Antibody mutations at the surface of a VOC domain-containing protein

The surface covered by this antibody Fv lay on a bacterial VOC domain-containing protein. It comprised the exposed face of a helix, the glycine-rich loop following it, and a neighboring patch of mixed charged and hydrophobic residues.

Target sequence: MPSFSHLELNVTDLDRSIDFYLSALSPLGFVLADSERGQYARLTNGRDAVLILCPVAEAYRDRPYHRKAVGLSHLAFGVESHERVDEMIAHLAQLGIPLLGEGKISSDYRRGYCTIAFEDPDRIMIEIVHHDPHYFAVLL

Starting antibody: VH: QVQLQQSGAELVKPGASVKLSCKASGYNFEYNQVYWVKQRPGQGLEWIGEIIPLKSVTNFNEKFKSKATLTVDKSSSTAYMQLSSLTSEDSAVYYCTRLNENSYWGQGTLVTVSA VL: DIQMTQSPASLSVSVGETVTITCRASENLLGHLAWYQQKQGKSPQLLVYATSDLADGVPSRFSGSGSGTQYSLKINSLQSEDFGSYYCQHHFEKTVTFGGGTKLEIK

Folding the sequences together gives this model.
Amino acid sequence: MPSFSHLELNVTDLDRSIDFYLSALSPLGFVLADSERGQYARLTNGRDAVLILCPVAEAYRDRPYHRKAVGLSHLAFGVESHERVDEMIAHLAQLGIPLLGEGKISSDYRRGYCTIAFEDPDRIMIEIVHHDPHYFAVLL
Amino acid sequence: QVQLQQSGAELVKPGASVKLSCKASGYNFEYNQVYWVKQRPGQGLEWIGEIIPLKSVTNFNEKFKSKATLTVDKSSSTAYMQLSSLTSEDSAVYYCTRLNENSYWGQGTLVTVSA
Amino acid sequence: DIQMTQSPASLSVSVGETVTITCRASENLLGHLAWYQQKQGKSPQLLVYATSDLADGVPSRFSGSGSGTQYSLKINSLQSEDFGSYYCQHHFEKTVTFGGGTKLEIK
């Protein structure tokens, strides 16, 4: 069956971003799968997600990224419960990483939706979200 | 309308302790960090530390780690900072604040340490 | 720890002039830099975050720029209400650092 395979991000400082994602996403089970110094790093939760980090090409280093411009708005990782979202809040706080906006946002209690967001070193927005498995079926 | 209402000015003697309060309203207190900042008269801003009320996780400027203790009372949406073993160097205005794009600052609490 | 140096430390200028304040850091801040204004006897207020994004309600005569280790706040056509102190601030993770400040006085 076809599926979403991986996401690749171009980052300003490869080593900085590797350290960031491994520490920030460790409660989600992300570990370094392989890497080539100065070329890329492949992170995985060993189950259903692959995140690849690559250094931005030198010719494009001075081009601005902004999450409200055309391109990537944000990246979201799903978790299985509201409690797991709270666990991530505490983990990010221990790392001194602030949440964006109003912190934890919860939608209609009946749908079980809740989310937080924070920034990576390049200000790419990362969302940790929990929702009922049928949430997206309603949106179709 | 976010508000951070700080407790009133304190006049204290060297060697004493003082506990400052910061009552929050207009936003979800439990899930947002409260930062504390020191400003001596005529001088700049200096970060003391932060606390997120959810599970009371703290981070400190190493300079203040033995000087300040941060706590919260979630039921009253109030953050506290206790300053211990006060000296004249602790005479300052102390702010509680939300930093980042949703920045909002309390009005400040003046602490004066005087013999 | 990150060291941040603001310049100038103080500046005497007239209404209508254009001012640039700079902030230099000991390491790459990756754009995680904010500017605050503090008027005499008042609490600081956010002007700019993320290098160049204006906070809500901030007049367009304020602008931020920079990258890497060097950042600037520019104030075009100063108004009488713009006098006070200005601080740069870095925070991404772990620690929060403020610059030493720039006092902007009327000439």

Residues were numbered sequentially along each chain, not by an antibody convention. Every structure and effect came from a computer prediction of the interface, and none was measured.

The first design placed Y35R in heavy-chain CDR-H1, and it greatly underperformed the starting antibody in silico. Heavy-chain Tyr35 had only grazed target Pro98, yet with arginine the complex could not be modelled with confidence. So light a contact hardly explained the loss, although the aromatic ring may have supported the antibody's own binding surface in a way that a flexible, charged side chain could not.

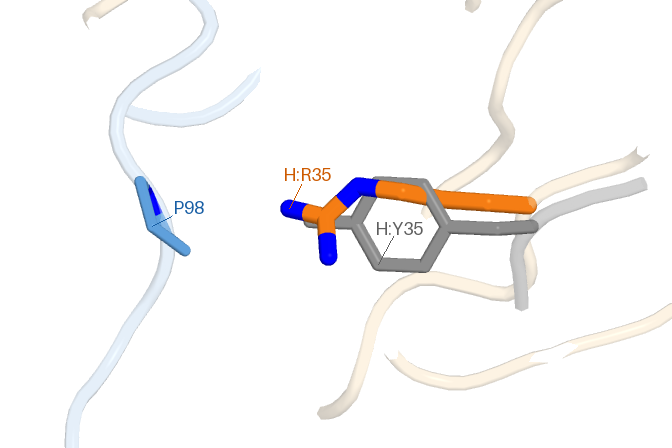
Heavy-chain Y35R beside target Pro98, with the old side chain in gray, the new one in orange and the target in blue. Throughout, dashed lines are the polar contacts of just the one model drawn; the text goes by what most predictions agree on, which may be fewer bonds.

Heavy-chain N59S, in CDR-H2, was inferior to the starting antibody by the score. Asn59 had hydrogen-bonded to the backbone of target Ala93 on the helix, whereas serine made no lasting contact. Serine is also polar, but it was probably too short to span the gap.

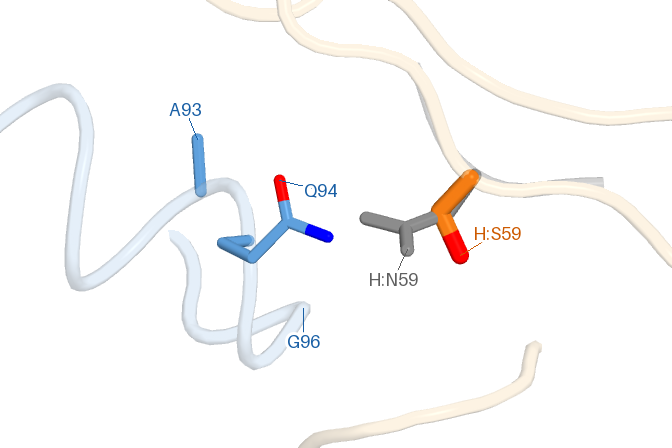
Heavy-chain N59S with target Ala93, Gln94 and Gly96.

Light-chain L30G, in CDR-L1, outperformed the starting antibody in silico and became the running best. Leu30 had rested against target Thr12, Arg16 and Pro121, while glycine merely brushed Pro121, Asp122 and Arg123. In exchange, light-chain Asn28 gained a hydrogen bond to target Thr12, and light-chain His32 gained one to the backbone of target Asp120. Removing the side chain plausibly let the loop settle where its polar residues could pair with the target.

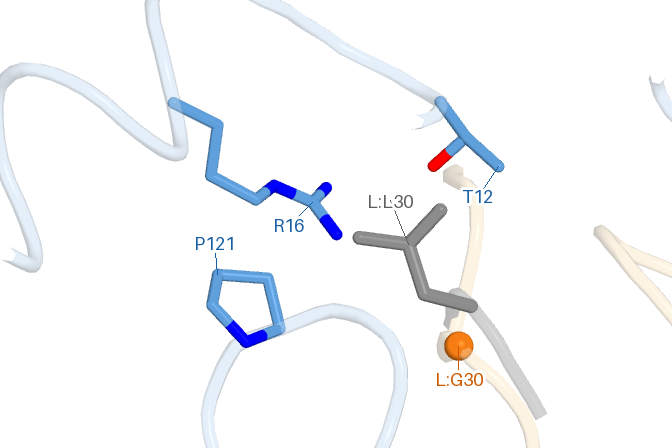
Light-chain L30G with target Thr12, Arg16 and Pro121.

With L30G carried forward, light-chain E93T in CDR-L3 was predicted to be damaging and was not kept. Both glutamate and threonine lay against target Ile97, so the contacts did not account for the difference.

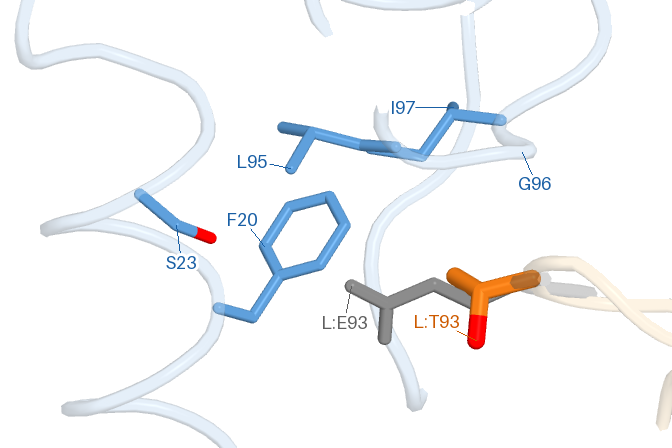
Light-chain E93T among target Phe20, Ser23, Leu95, Gly96 and Ile97.

The design bearing heavy-chain Y35W was far inferior to the running best by the score. Tyrosine's glancing contact with target Pro98 gave way to a complex with no reliable placement of the antibody. Aromatic character alone was evidently insufficient, and the larger indole may have crowded the site.

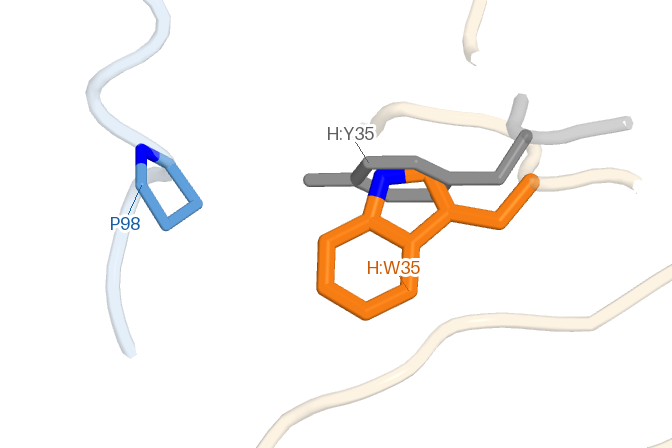
Heavy-chain Y35W near target Pro98.

Light-chain A50T, in CDR-L2, underperformed in silico. Threonine preserved alanine's packing against target Arg123 and added a hydrogen bond to it. Elsewhere, light-chain His91 gained a hydrogen bond to the backbone of target Gly96, and light-chain Lys94 gained packing against target Leu95. However, Lys94 lost its backbone bond to Gly96, and heavy-chain Asn102 stopped packing against target Gly101. The extra bulk may have bought a local bond at the expense of the fit along the target loop, and alanine stayed.

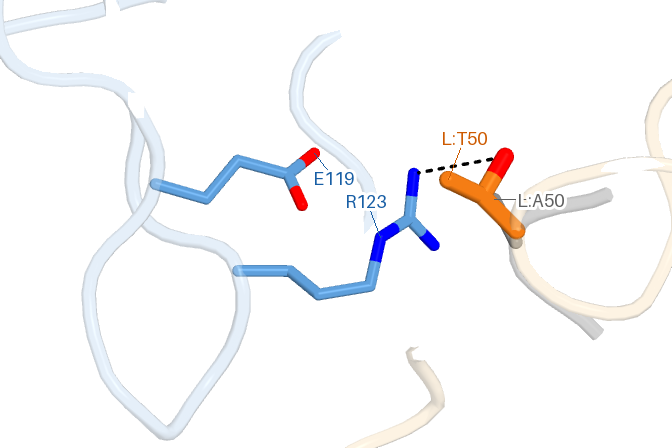
Light-chain A50T with target Glu119 and Arg123.

Heavy-chain I52L, in CDR-H2, was predicted to be advantageous, and it joined light-chain L30G in the running best. Isoleucine had contacted target Ala93, while leucine reached both Ala93 and Ile89, a helical turn apart. Heavy-chain Tyr31 also gained packing and a hydrogen bond with target Asp86. Moving the side-chain branch farther from the backbone apparently gave a better match to the hydrophobic face of the helix without adding size.

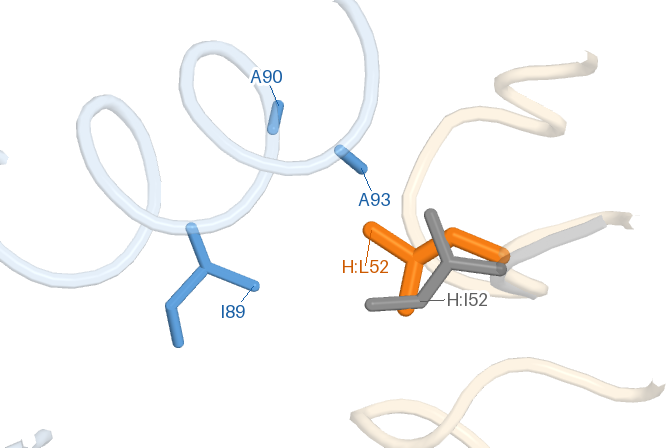
Heavy-chain I52L with target Ile89, Ala90 and Ala93.

Light-chain K94M, in CDR-L3, underperformed this new running best by a wide margin in silico. Lys94 had leaned on target Leu95 and formed backbone-to-backbone hydrogen bonds with Leu95 and Gly96. Methionine held no stable contact and the antibody shifted, separating heavy-chain Tyr31 from target Asp86 and heavy-chain Val57 from target Ala90. Methionine offers the same backbone groups, so the lysine side chain probably helped to position them.

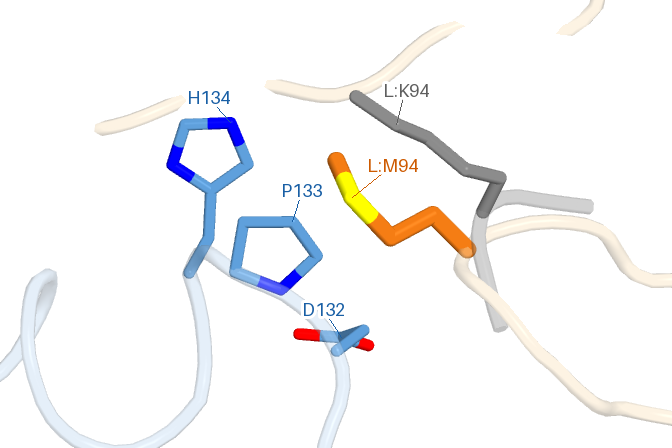
Light-chain K94M with target Asp132, Pro133 and His134, the earlier antibody superimposed on the new pose.

Heavy-chain N102F, in CDR-H3, was predicted to be tolerated, leaving the running best unchanged. Asparagine had packed against target Gly101 and hydrogen-bonded to its backbone. Phenylalanine gave up that bond but lay across both Gly101 and Glu102 of the target, suggesting that broader packing roughly repaid the polar loss.

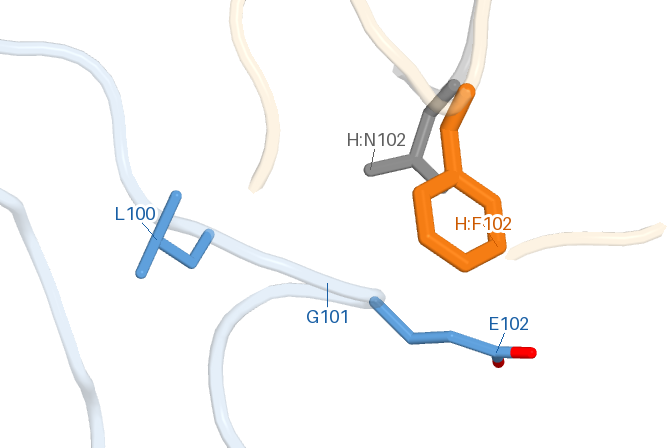
Heavy-chain N102F beside target Leu100, Gly101 and Glu102.

Light-chain E93A came out about level by the score and was not adopted. Glutamate's packing against target Ile97 was replaced by a backbone-to-backbone hydrogen bond with target Gly96. The negative charge therefore seemed dispensable here.

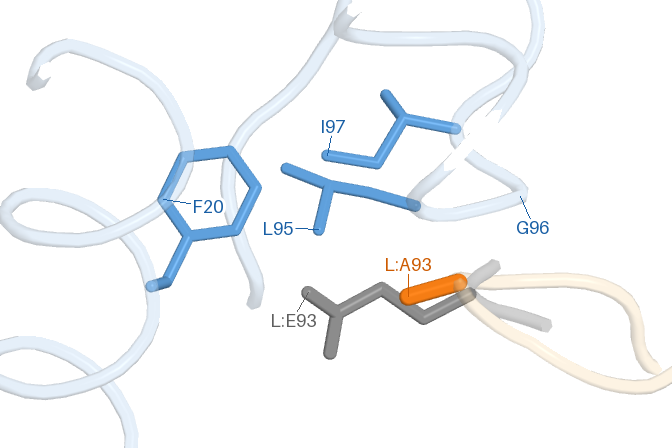
Light-chain E93A with target Phe20, Leu95, Gly96 and Ile97.

The design with heavy-chain L99F, in CDR-H3, performed much like the running best in silico and did not replace it. Neither leucine nor phenylalanine engaged the target consistently, which fitted the lack of effect.

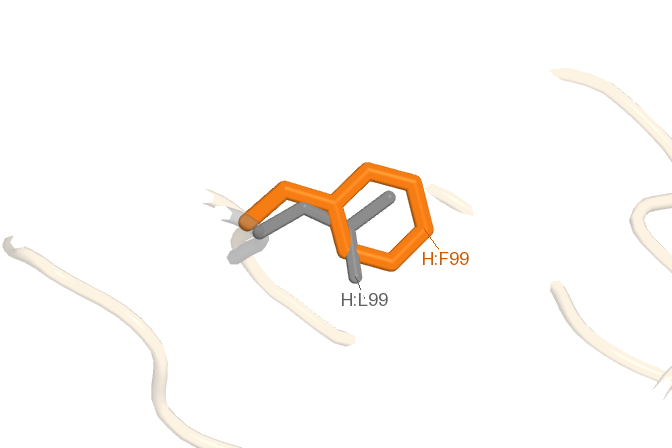
Heavy-chain L99F, with no target residue near enough to be drawn.

Heavy-chain K55D, in CDR-H2, was predicted to be severely damaging. Lysine had made only marginal contact with target Glu87 and Ala90, and aspartate retained just the touch on Ala90. Although light-chain His91 gained a hydrogen bond to the backbone of target Gly96, contacts along the helix suffered. Target Asp86 lost its hydrogen bond with heavy-chain Tyr31 and its packing with heavy-chain Leu54, and target Ala90 lost its packing with heavy-chain Val57. A likely cause was repulsion between the new carboxylate and the target's acidic Asp86 and Glu87.

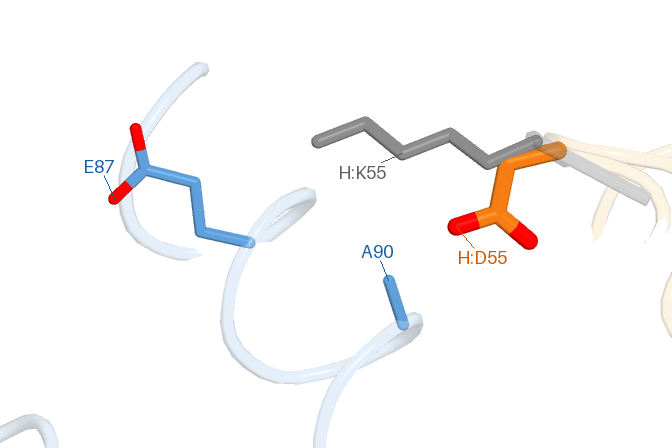
Heavy-chain K55D with target Glu87 and Ala90.

Heavy-chain Y35Q was inferior to the running best by the score. Glutamine lost tyrosine's faint contact with target Pro98 and established no other. Together with the larger losses for arginine and tryptophan, this suggested a structural role that depended on tyrosine's particular size and shape.

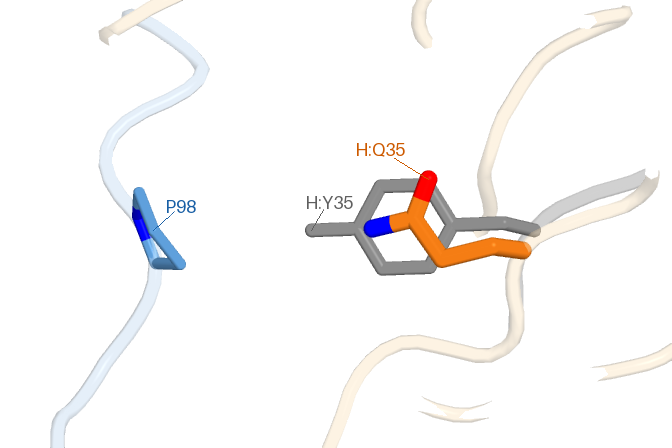
Heavy-chain Y35Q near target Pro98.

Light-chain E93L was predicted to be tolerated but brought no clear gain, so glutamate remained. Leucine kept the contact with target Ile97, reached target Phe20 and formed a backbone hydrogen bond with target Gly96. Light-chain Asp53 also gained a hydrogen bond to target His66, so added contacts did not guarantee improvement. Since glutamate, alanine and leucine all served at light-chain position 93, threonine's disadvantage may have come from its branching next to the backbone.

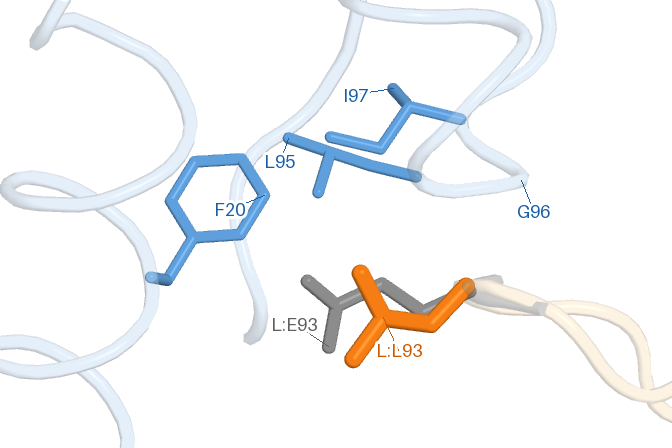
Light-chain E93L with target Phe20, Leu95, Gly96 and Ile97.

The best design overall combined light-chain L30G with heavy-chain I52L. It was far superior to the starting antibody by the score, and its interface was predicted with confidence.

Final antibody: VH: QVQLQQSGAELVKPGASVKLSCKASGYNFEYNQVYWVKQRPGQGLEWIGEILPLKSVTNFNEKFKSKATLTVDKSSSTAYMQLSSLTSEDSAVYYCTRLNENSYWGQGTLVTVSA VL: DIQMTQSPASLSVSVGETVTITCRASENLGGHLAWYQQKQGKSPQLLVYATSDLADGVPSRFSGSGSGTQYSLKINSLQSEDFGSYYCQHHFEKTVTFGGGTKLEIK

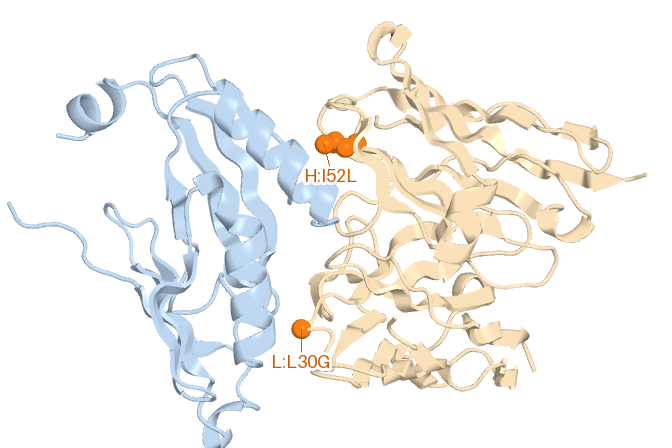
The final complex, with the target in pale blue, the antibody in pale orange and the mutated positions as orange spheres.

Along the target helix from Asp86 to Gln94, the predictions favored hydrophobic packing by heavy-chain Leu52, Leu54 and Val57, flanked by hydrogen bonds from heavy-chain Tyr31 and Asn59. The following target stretch, Leu95 to Glu102, was held largely through its backbone by light-chain Lys94 and heavy-chain Asn32, Glu101 and Asn102, though phenylalanine could replace the last. Heavy-chain Arg98 added a salt bridge to target Glu102. On the neighboring patch, light-chain Phe92 supplied aromatic packing against target Phe20 and Pro121, and glycine was preferred to leucine at light-chain position 30, between the hydrogen-bonding Asn28 and His32.

The predictions also favored retaining heavy-chain Tyr35 and Lys55 despite their slight contacts. In the heavy chain, the changes to avoid were an acid at position 55, shortening Asn59 to serine, and arginine, tryptophan or glutamine at position 35. In the light chain, they were methionine at position 94 and threonine at position 50 or 93.